# Side-chain preferences of an antibody Fv modelled against a HicB-like antitoxin domain

A tryptophan on a β-strand, within reach of both antibody chains, was the most distinctive residue of the site. It belonged to the target, a HicB-like antitoxin domain-containing protein from the Terrabacteria group, whose sequence here may cover only one domain. All structures and binding effects described below were computed, not measured.

Target sequence: MKIKALIWQEDDVWCGSVPALPGCHTWASSYEELLEMLADAVQGWLEVASEQQEVTPEKQVIELSL

Starting Fv: VH: QVQLVQSGAEVKKPGSSVKVSCKASGGTLRYYAISWVRQAPGQGLEWMGGIVPRYGRINYAQKFQGRVTITADESTSTAYMELSSLRSEDTAVYYCARSFNHLHPSGAELDVWGQGTLVTVSS VL: AIRMTQSPSSVSASVGDRVTITCRASQGFRMFTAWYQQKPGRAPKLLISTASTLQSGVPSRFSGGGSGRGFTLTISSLQLEDFATYYCQQDYPDVSTFGQGTKVEIK

Computed backbone of the complex, before any changes:
Amino acid sequence: MKIKALIWQEDDVWCGSVPALPGCHTWASSYEELLEMLADAVQGWLEVASEQQEVTPEKQVIELSL
Amino acid sequence: QVQLVQSGAEVKKPGSSVKVSCKASGGTLRYYAISWVRQAPGQGLEWMGGIVPRYGRINYAQKFQGRVTITADESTSTAYMELSSLRSEDTAVYYCARSFNHLHPSGAELDVWGQGTLVTVSS
Amino acid sequence: AIRMTQSPSSVSASVGDRVTITCRASQGFRMFTAWYQQKPGRAPKLLISTASTLQSGVPSRFSGGGSGRGFTLTISSLQLEDFATYYCQQDYPDVSTFGQGTKVEIK
Repeated sequence: MKIKALIWQEDDVWCGSVPALPGCHTWASSYEELLEMLADAVQGWLEVASEQQEVTPEKQVIELSL
Repeated sequence: QVQLVQSGAEVKKPGSSVKVSCKASGGTLRYYAISWVRQAPGQGLEWMGGIVPRYGRINYAQKFQGRVTITADESTSTAYMELSSLRSEDTAVYYCARSFNHLHPSGAELDVWGQGTLVTVSS
Repeated sequence: AIRMTQSPSSVSASVGDRVTITCRASQGFRMFTAWYQQKPGRAPKLLISTASTLQSGVPSRFSGGGSGRGFTLTISSLQLEDFATYYCQQDYPDVSTFGQGTKVEIK
């Protein structure tokens, strides 16, 4: 599964954000480090979002492998 | 719903230290940085420093370097800020606040704030 | 050290007025910025993040703009509950900085 990110440089710093995931952004000192940090940030963002699920007797929580 | 609950108000003498706690309830700190922000009476907000509890990464604002110590215990979801060598101008409300920022000890987008802790420094 | 200059430092306005607050940094910005509202005796409340992203539960009359060294908060039609102090913030690598605040007062 792939997700799009916006990346740019500010001074000597590489910045990135993931528009589909509000607030999912980070920065790093190199392009390669930024890519690793963005991937980790996406995973963390999704993990935090999934823990906020509202569960009722009519609805089931399942996990999907993607 | 995540809440940040801070320790109670304190009255301190000049030259002493204060340690304020900030406990997260209803959520995790795993992917968050915790910032400490103070506000003197009638003044603006002042960032003091921050920590990433998961990795123990810390940074301090230059103004407070050498007087402030920020720590965290991820297992109890609690962060701490200690300010030493207190002066009357350190009288302020001290806030903790979180941002989604798992590797950097600073961050904008402080989406949840503690209730604030009044520290009064008087002789 | 990075300084954030917020203008105006105060504004006297009436219900229904349009209010614009500007924040400028002494050095280049990262796109990780925020605007906060604070009422007396309360903790600040995040309104807008990353220049223009409105937080959940914040009225649409609040909007953000700008980039680089300057960014803005606009209240398109001021309401009674909007009388408060507003702060900008930027996140620069390893340091966060607030503007000095703008007090929006009833005329």

Numbering runs sequentially along each chain and follows no antibody scheme. Fv residues are marked heavy or light, and all others belong to the target.

In the starting model, that tryptophan, Trp27, met heavy His104 and light Phe32, Pro93 and Asp94. Heavy CDR-H1 and CDR-H3 covered a helical face running from Met37 to Val48. Each mutant was built on, and compared with, the baseline, meaning the best design up to that point.

## CDR-H3 and the surrounding loops

Heavy p.Phe100Asp with light p.Arg30Gly was predicted to diminish binding. Heavy Phe100 in CDR-H3 had rested against Cys24, Gly44 and Trp45, whereas light Arg30 in CDR-L1 had only grazed Glu10. The mutant could not be placed reliably on the target. A carboxylate probably suited the nonpolar patch poorly, although the added flexibility of glycine may also have mattered.

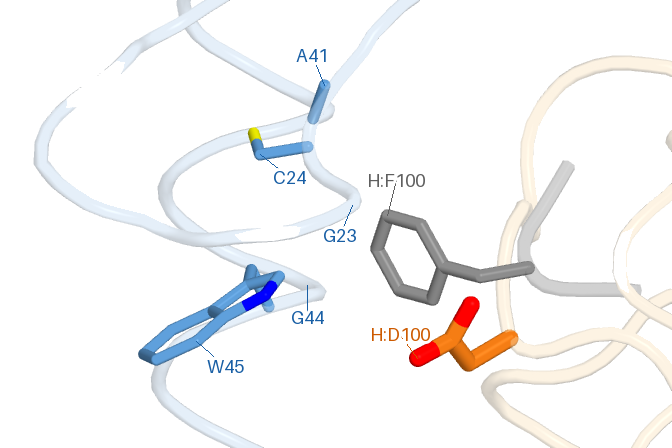
Heavy p.Phe100Asp near Cys24, Gly44 and Trp45, with the old side chain in gray, the new one in orange and target residues in blue. Throughout, dashed lines are the polar contacts of just the one model drawn; the discussion ignores those that don't recur across predictions.

Heavy p.Ile58Thr with light p.Met31Leu left predicted binding about the same. Heavy position 58, in CDR-H2, made no lasting contact with either side chain. Light Met31 had brushed Trp8, and leucine lay against Trp27 instead. This nonpolar exchange brought the pair no net advantage, and neither edit was kept.

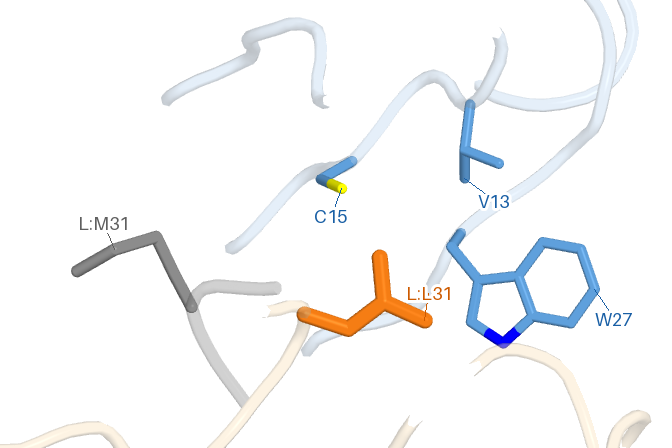
Light p.Met31Leu near Val13, Cys15 and Trp27, with the old binder superposed on the new pose.

The combination of heavy p.Arg30Lys and light p.Asp94Gly was computed to be neutral. In CDR-H1, heavy Lys30 just reached Glu47, where arginine had made no persistent contact. In CDR-L3, light Gly94 retained only a trace of the aspartate's packing on Trp27, and heavy His102 lost its contact with Ala41. These changes may have been minor or may have cancelled out.

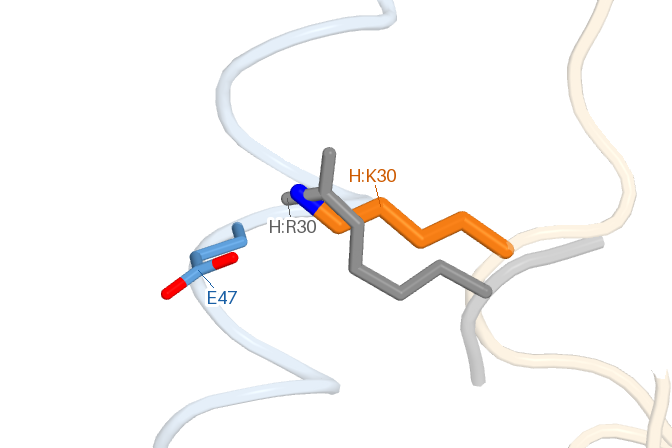
Heavy p.Arg30Lys beside Glu47.

With heavy p.Leu103Tyr and light p.Pro93Val, the modelled interface improved. Both positions kept their partners: heavy Tyr103 lay against Met37, and light Val93 against Trp27. An aromatic ring offers methionine a broad surface, and valine frees the backbone from proline's constraint, but the gain could not be assigned to either edit. This mutant became the baseline.

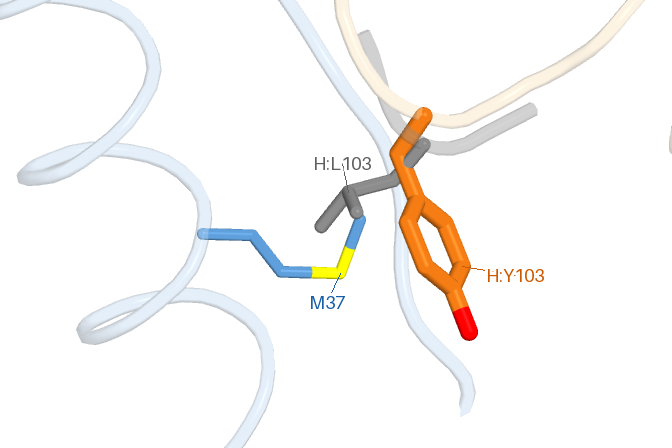
Heavy p.Leu103Tyr beside Met37.

## The helical face

Heavy p.Phe100Pro was predicted to impair binding severely. In the baseline, the phenyl ring touched Cys24, Ala41, Gly44 and Trp45, while the proline mutant yielded no dependable pose. Small alanine and glycine side chains leave room for a ring to lie close to a helix. Proline probably could not fill that space and may also have distorted CDR-H3.

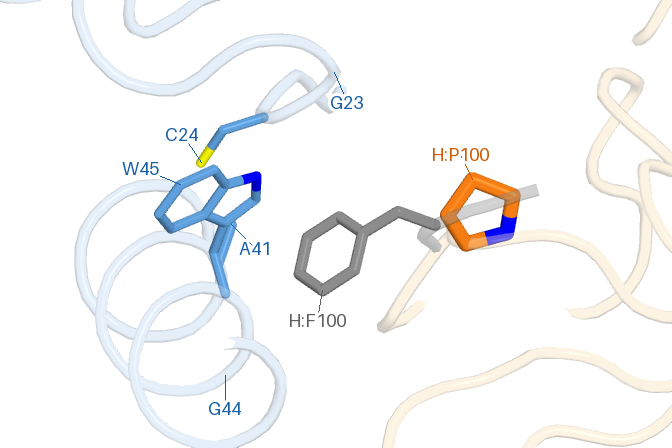
Heavy p.Phe100Pro near Cys24, Ala41, Gly44 and Trp45.

Heavy p.Phe100Gly with heavy p.Glu109Leu underperformed by a wide margin in silico. Glycine removed the same ring, and leucine replaced a CDR-H3 carboxylate that only skimmed Gly23 and His25 in this baseline. No trustworthy complex emerged. Loss of the ring was the likelier cause, given the proline result, but the leucine was not examined alone.

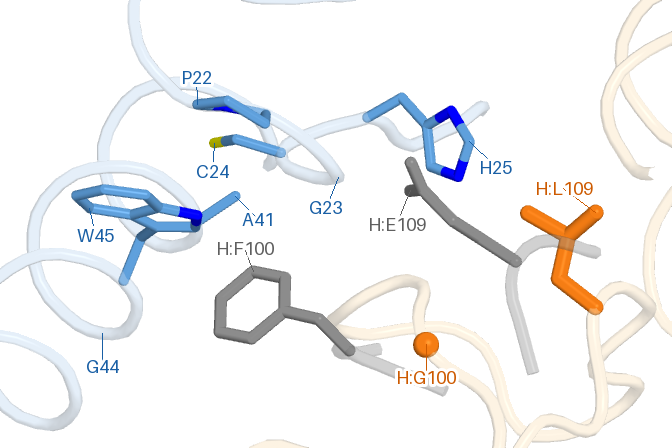
Heavy p.Phe100Gly and p.Glu109Leu near Gly23, Cys24, His25, Gly44 and Trp45.

Pairing heavy p.Tyr31Arg with heavy p.His104Lys was computed to be strongly unfavorable. Heavy Tyr31 in CDR-H1 had lain along Gly44, Glu47 and Val48 and hydrogen-bonded to Glu47. Heavy His104 had packed against Trp27 and Met37 while hydrogen-bonding to the Trp27 backbone. The mutant's placement was too uncertain to read. Flexible cations apparently could not replace both rings, despite the acidic residues on the helix.

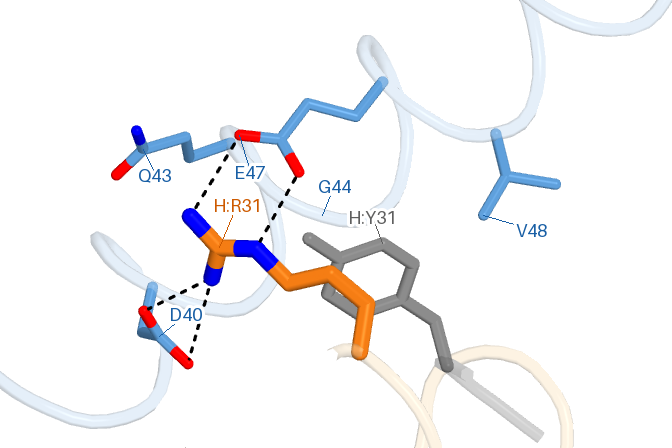
Heavy p.Tyr31Arg near Asp40, Gly44, Glu47 and Val48.

Heavy p.His102Arg made little difference to predicted binding. Histidine had rested on Asp40 and Ala41, whereas arginine formed a salt bridge with Asp40. Light Thr53 also came to lie against Pro22. The ion pair may merely have compensated for the lost packing and the cost of shedding water, and the histidine was retained.

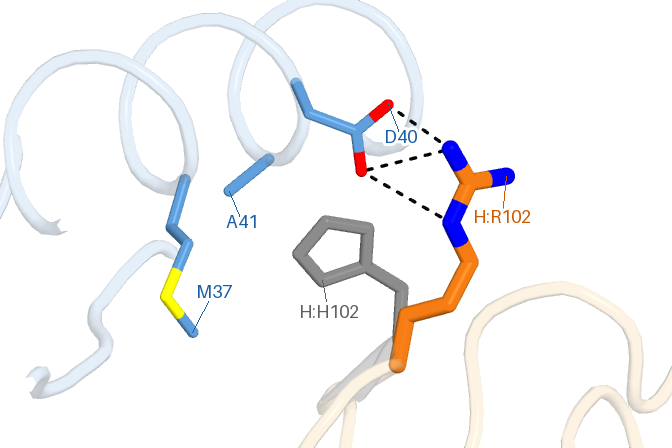
Heavy p.His102Arg near Met37, Asp40 and Ala41.

Heavy p.Tyr103Phe performed on a par with the baseline in silico. Phenylalanine covered Met37 as tyrosine had, suggesting that the hydroxyl added little to this nonpolar contact. Tyrosine stayed in place.

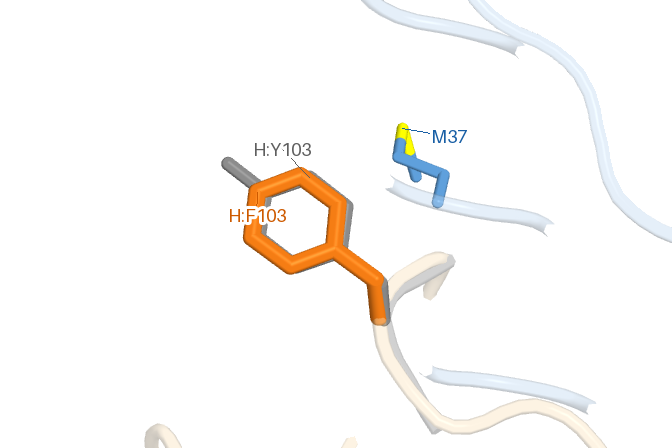
Heavy p.Tyr103Phe beside Met37.

## Loop supports and nonpolar patches

The modelled interface deteriorated with heavy p.Arg98Leu and light p.Val93Tyr. Light Tyr93 kept the valine's contact with Trp27 and extended to Val13, and heavy Tyr55 gained a hydrogen bond to Asp40. Neither residue at heavy position 98 steadily engaged the target, so the contacts did not explain the decline. Arginine at the base of CDR-H3 often supports the loop, and its removal may have outweighed the additions.

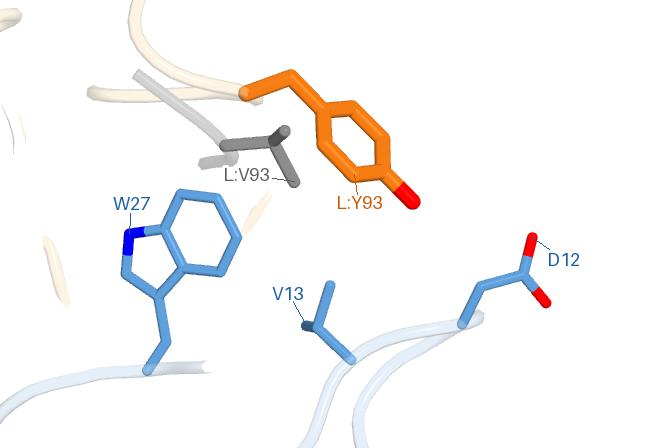
Light p.Val93Tyr near Asp12, Val13 and Trp27.

Heavy p.Ile58Thr, introduced alone, was predicted to boost binding. Neither isoleucine nor threonine made a stable target contact, so any effect of the smaller, more polar side chain was presumably indirect. The earlier neutral result had come on a different baseline and alongside a second edit. Heavy Thr58 was carried forward.

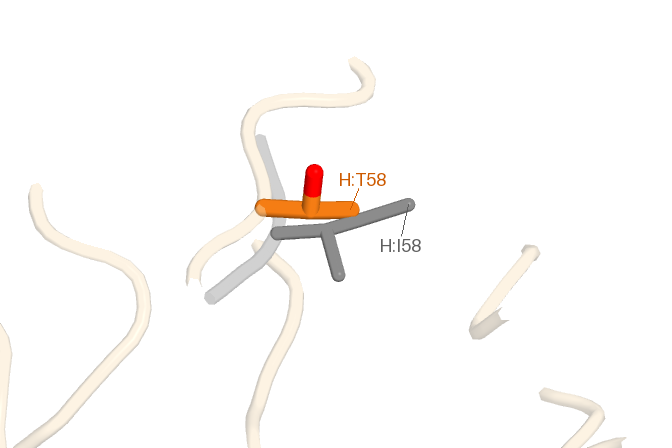
Heavy p.Ile58Thr, with no target residue close enough to be drawn.

Heavy p.Phe100Ile with light p.Arg30Lys was predicted to diminish binding sharply. Isoleucine kept Trp45 and reached Val48 but gave up Cys24, Ala41 and Gly44. Light Lys30 lost the arginine's faint contact with Glu10, and light Met31 left Cys15. The light-chain edit could not be discounted, but a branched aliphatic group seemed a poor substitute for a flat ring.

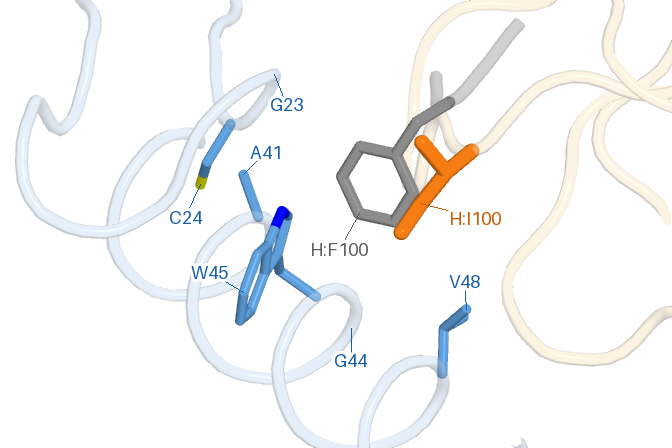
Heavy p.Phe100Ile near Cys24, Ala41, Gly44, Trp45 and Val48.

Under heavy p.Phe100Met and light p.Thr50Leu, the modelled interface deteriorated markedly. Like isoleucine, methionine touched Trp45 and Val48 while leaving Cys24, Ala41 and Gly44. In CDR-L2, light Leu50 packed against His25, which threonine had only grazed, and heavy His102 lost Met37. Although the edit was again paired, the recurring pattern suggested that heavy position 100 needed aromatic shape as well as hydrophobicity.

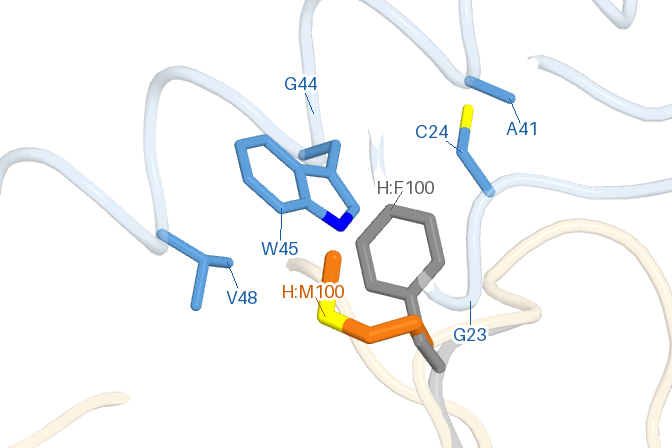
Heavy p.Phe100Met near Cys24, Ala41, Gly44, Trp45 and Val48.

## The strand face and adjoining helix

Heavy p.Glu109Asp with light p.Met31Phe was predicted to improve binding. The shorter carboxylate hydrogen-bonded to His25, where glutamate had only skimmed Gly23 and His25. Light Met31 had come to rest on Val13, Cys15 and Trp27 in this baseline, whereas phenylalanine packed against Trp8 and made a backbone hydrogen bond to Glu10.

Other CDR-L1 residues gained contacts too. Light Phe29 met Trp27, light Phe32 met Cys15, and light Arg30 formed a backbone hydrogen bond to Glu10. The loop appeared to sit better on the strands, although the contributions of the two edits were not separated. Both entered the baseline.

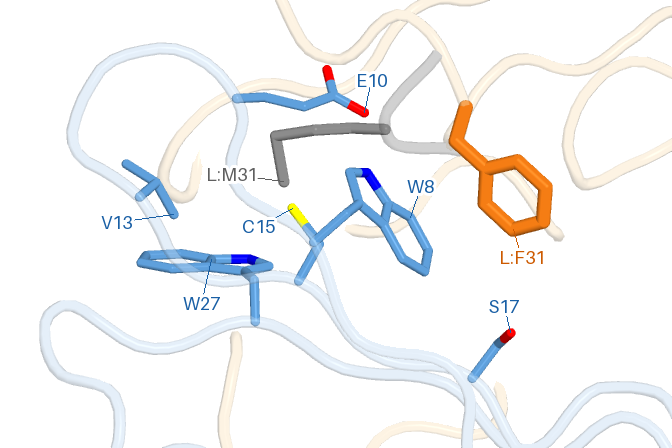
Light p.Met31Phe near Trp8, Glu10, Val13, Cys15 and Trp27.

Heavy p.His104Tyr with the reversion light p.Phe31Met underperformed in silico. Tyrosine preserved the histidine's packing on Trp27 and Met37 and its hydrogen bond to the Trp27 backbone, and heavy His102 gained Thr26. Light Met31 lay against Glu10 without the phenylalanine's backbone bond or Trp8 contact, while light Phe29 lost Val13, Cys15 and Trp27. The losses pointed to CDR-L1, though a cost from the larger tyrosine remained possible.

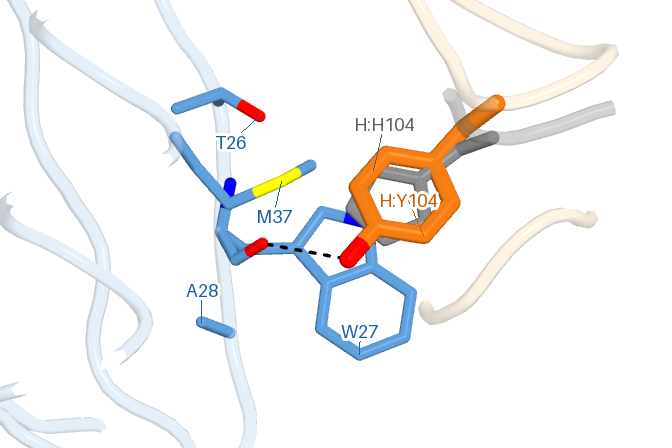
Heavy p.His104Tyr near Thr26, Trp27, Ala28 and Met37.

Predicted binding was essentially unchanged by heavy p.Gly107Ala. This CDR-H3 position had no sustained target contact before or after. Heavy His104 gained a hydrogen bond to Thr26 as heavy His102 lost Met37, so the loop seemed to absorb the methyl group with a small adjustment. The edit was not adopted.

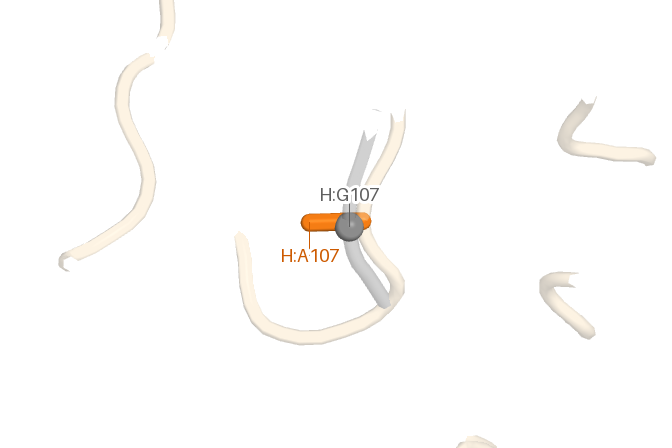
Heavy p.Gly107Ala, with no target residue near enough to be shown.

Heavy p.Tyr31Ala with heavy p.Asp109Ser was computed to be unfavorable. Alanine retained Gly44 but lost the tyrosine's packing on Glu47 and Val48 and its hydrogen bond to Glu47. Serine only brushed His25, to which aspartate had hydrogen-bonded. Elsewhere, heavy His104 bonded to Thr26 and light Phe31 reached His25, while light Phe32 left Thr26. Either shortened side chain could have caused the decline, as each gave up a polar anchor.

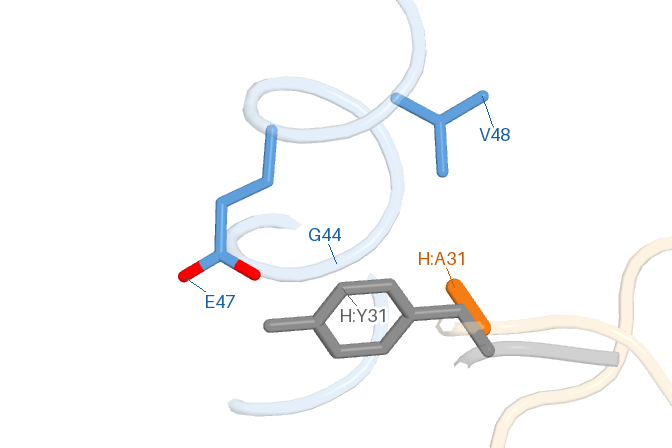
Heavy p.Tyr31Ala near Gly44, Glu47 and Val48.

## The interface as a whole

The best design carried heavy p.Ile58Thr, p.Leu103Tyr and p.Glu109Asp, together with light p.Met31Phe and p.Pro93Val. It far outperformed the starting Fv in silico, and its interface was modelled with moderate confidence.

Final Fv: VH: QVQLVQSGAEVKKPGSSVKVSCKASGGTLRYYAISWVRQAPGQGLEWMGGIVPRYGRTNYAQKFQGRVTITADESTSTAYMELSSLRSEDTAVYYCARSFNHYHPSGADLDVWGQGTLVTVSS VL: AIRMTQSPSSVSASVGDRVTITCRASQGFRFFTAWYQQKPGRAPKLLISTASTLQSGVPSRFSGGGSGRGFTLTISSLQLEDFATYYCQQDYVDVSTFGQGTKVEIK

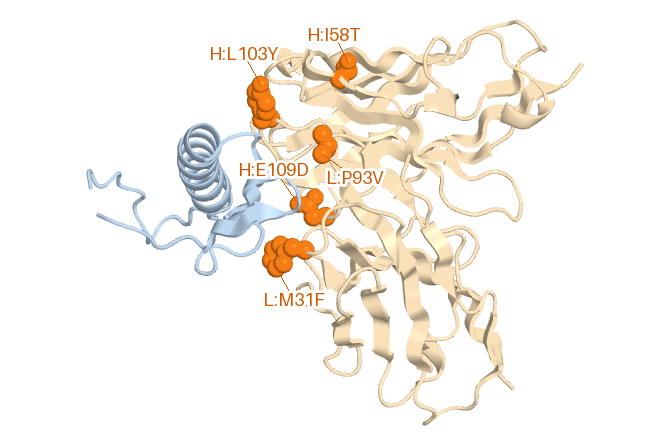
The final complex, with the target in pale blue, the binder in pale orange and side chains that differ from the start as orange spheres.

On the helical face, the predictions favored rings: phenylalanine at heavy 100 against Gly44 and Trp45, tyrosine at heavy 31 along Glu47 and Val48, and tyrosine or phenylalanine at heavy 103 on Met37. Heavy His104 linked Met37 to Trp27 and supplied a hydrogen bond to the target backbone. Heavy 102 accepted histidine or arginine opposite Asp40.

On the strands, the favored arrangement spread light Phe29, Phe31 and Phe32 over Trp8, Val13, Cys15 and Trp27, with backbone hydrogen bonds to Glu10. Light Val93 sat against Trp27, and heavy Asp109 bonded to His25, though both were introduced only in paired edits. Away from the target, threonine was preferred at heavy 58.

The predictions argued most consistently against replacing heavy Phe100, since every charged, small or aliphatic substitute appeared in a poorer mutant. With less certainty, they disfavored removing the rings at heavy 31 and 104 or light 31, the carboxylate at heavy 109, or heavy Arg98. An added salt bridge or a wider contact patch did not by itself ensure better predicted binding.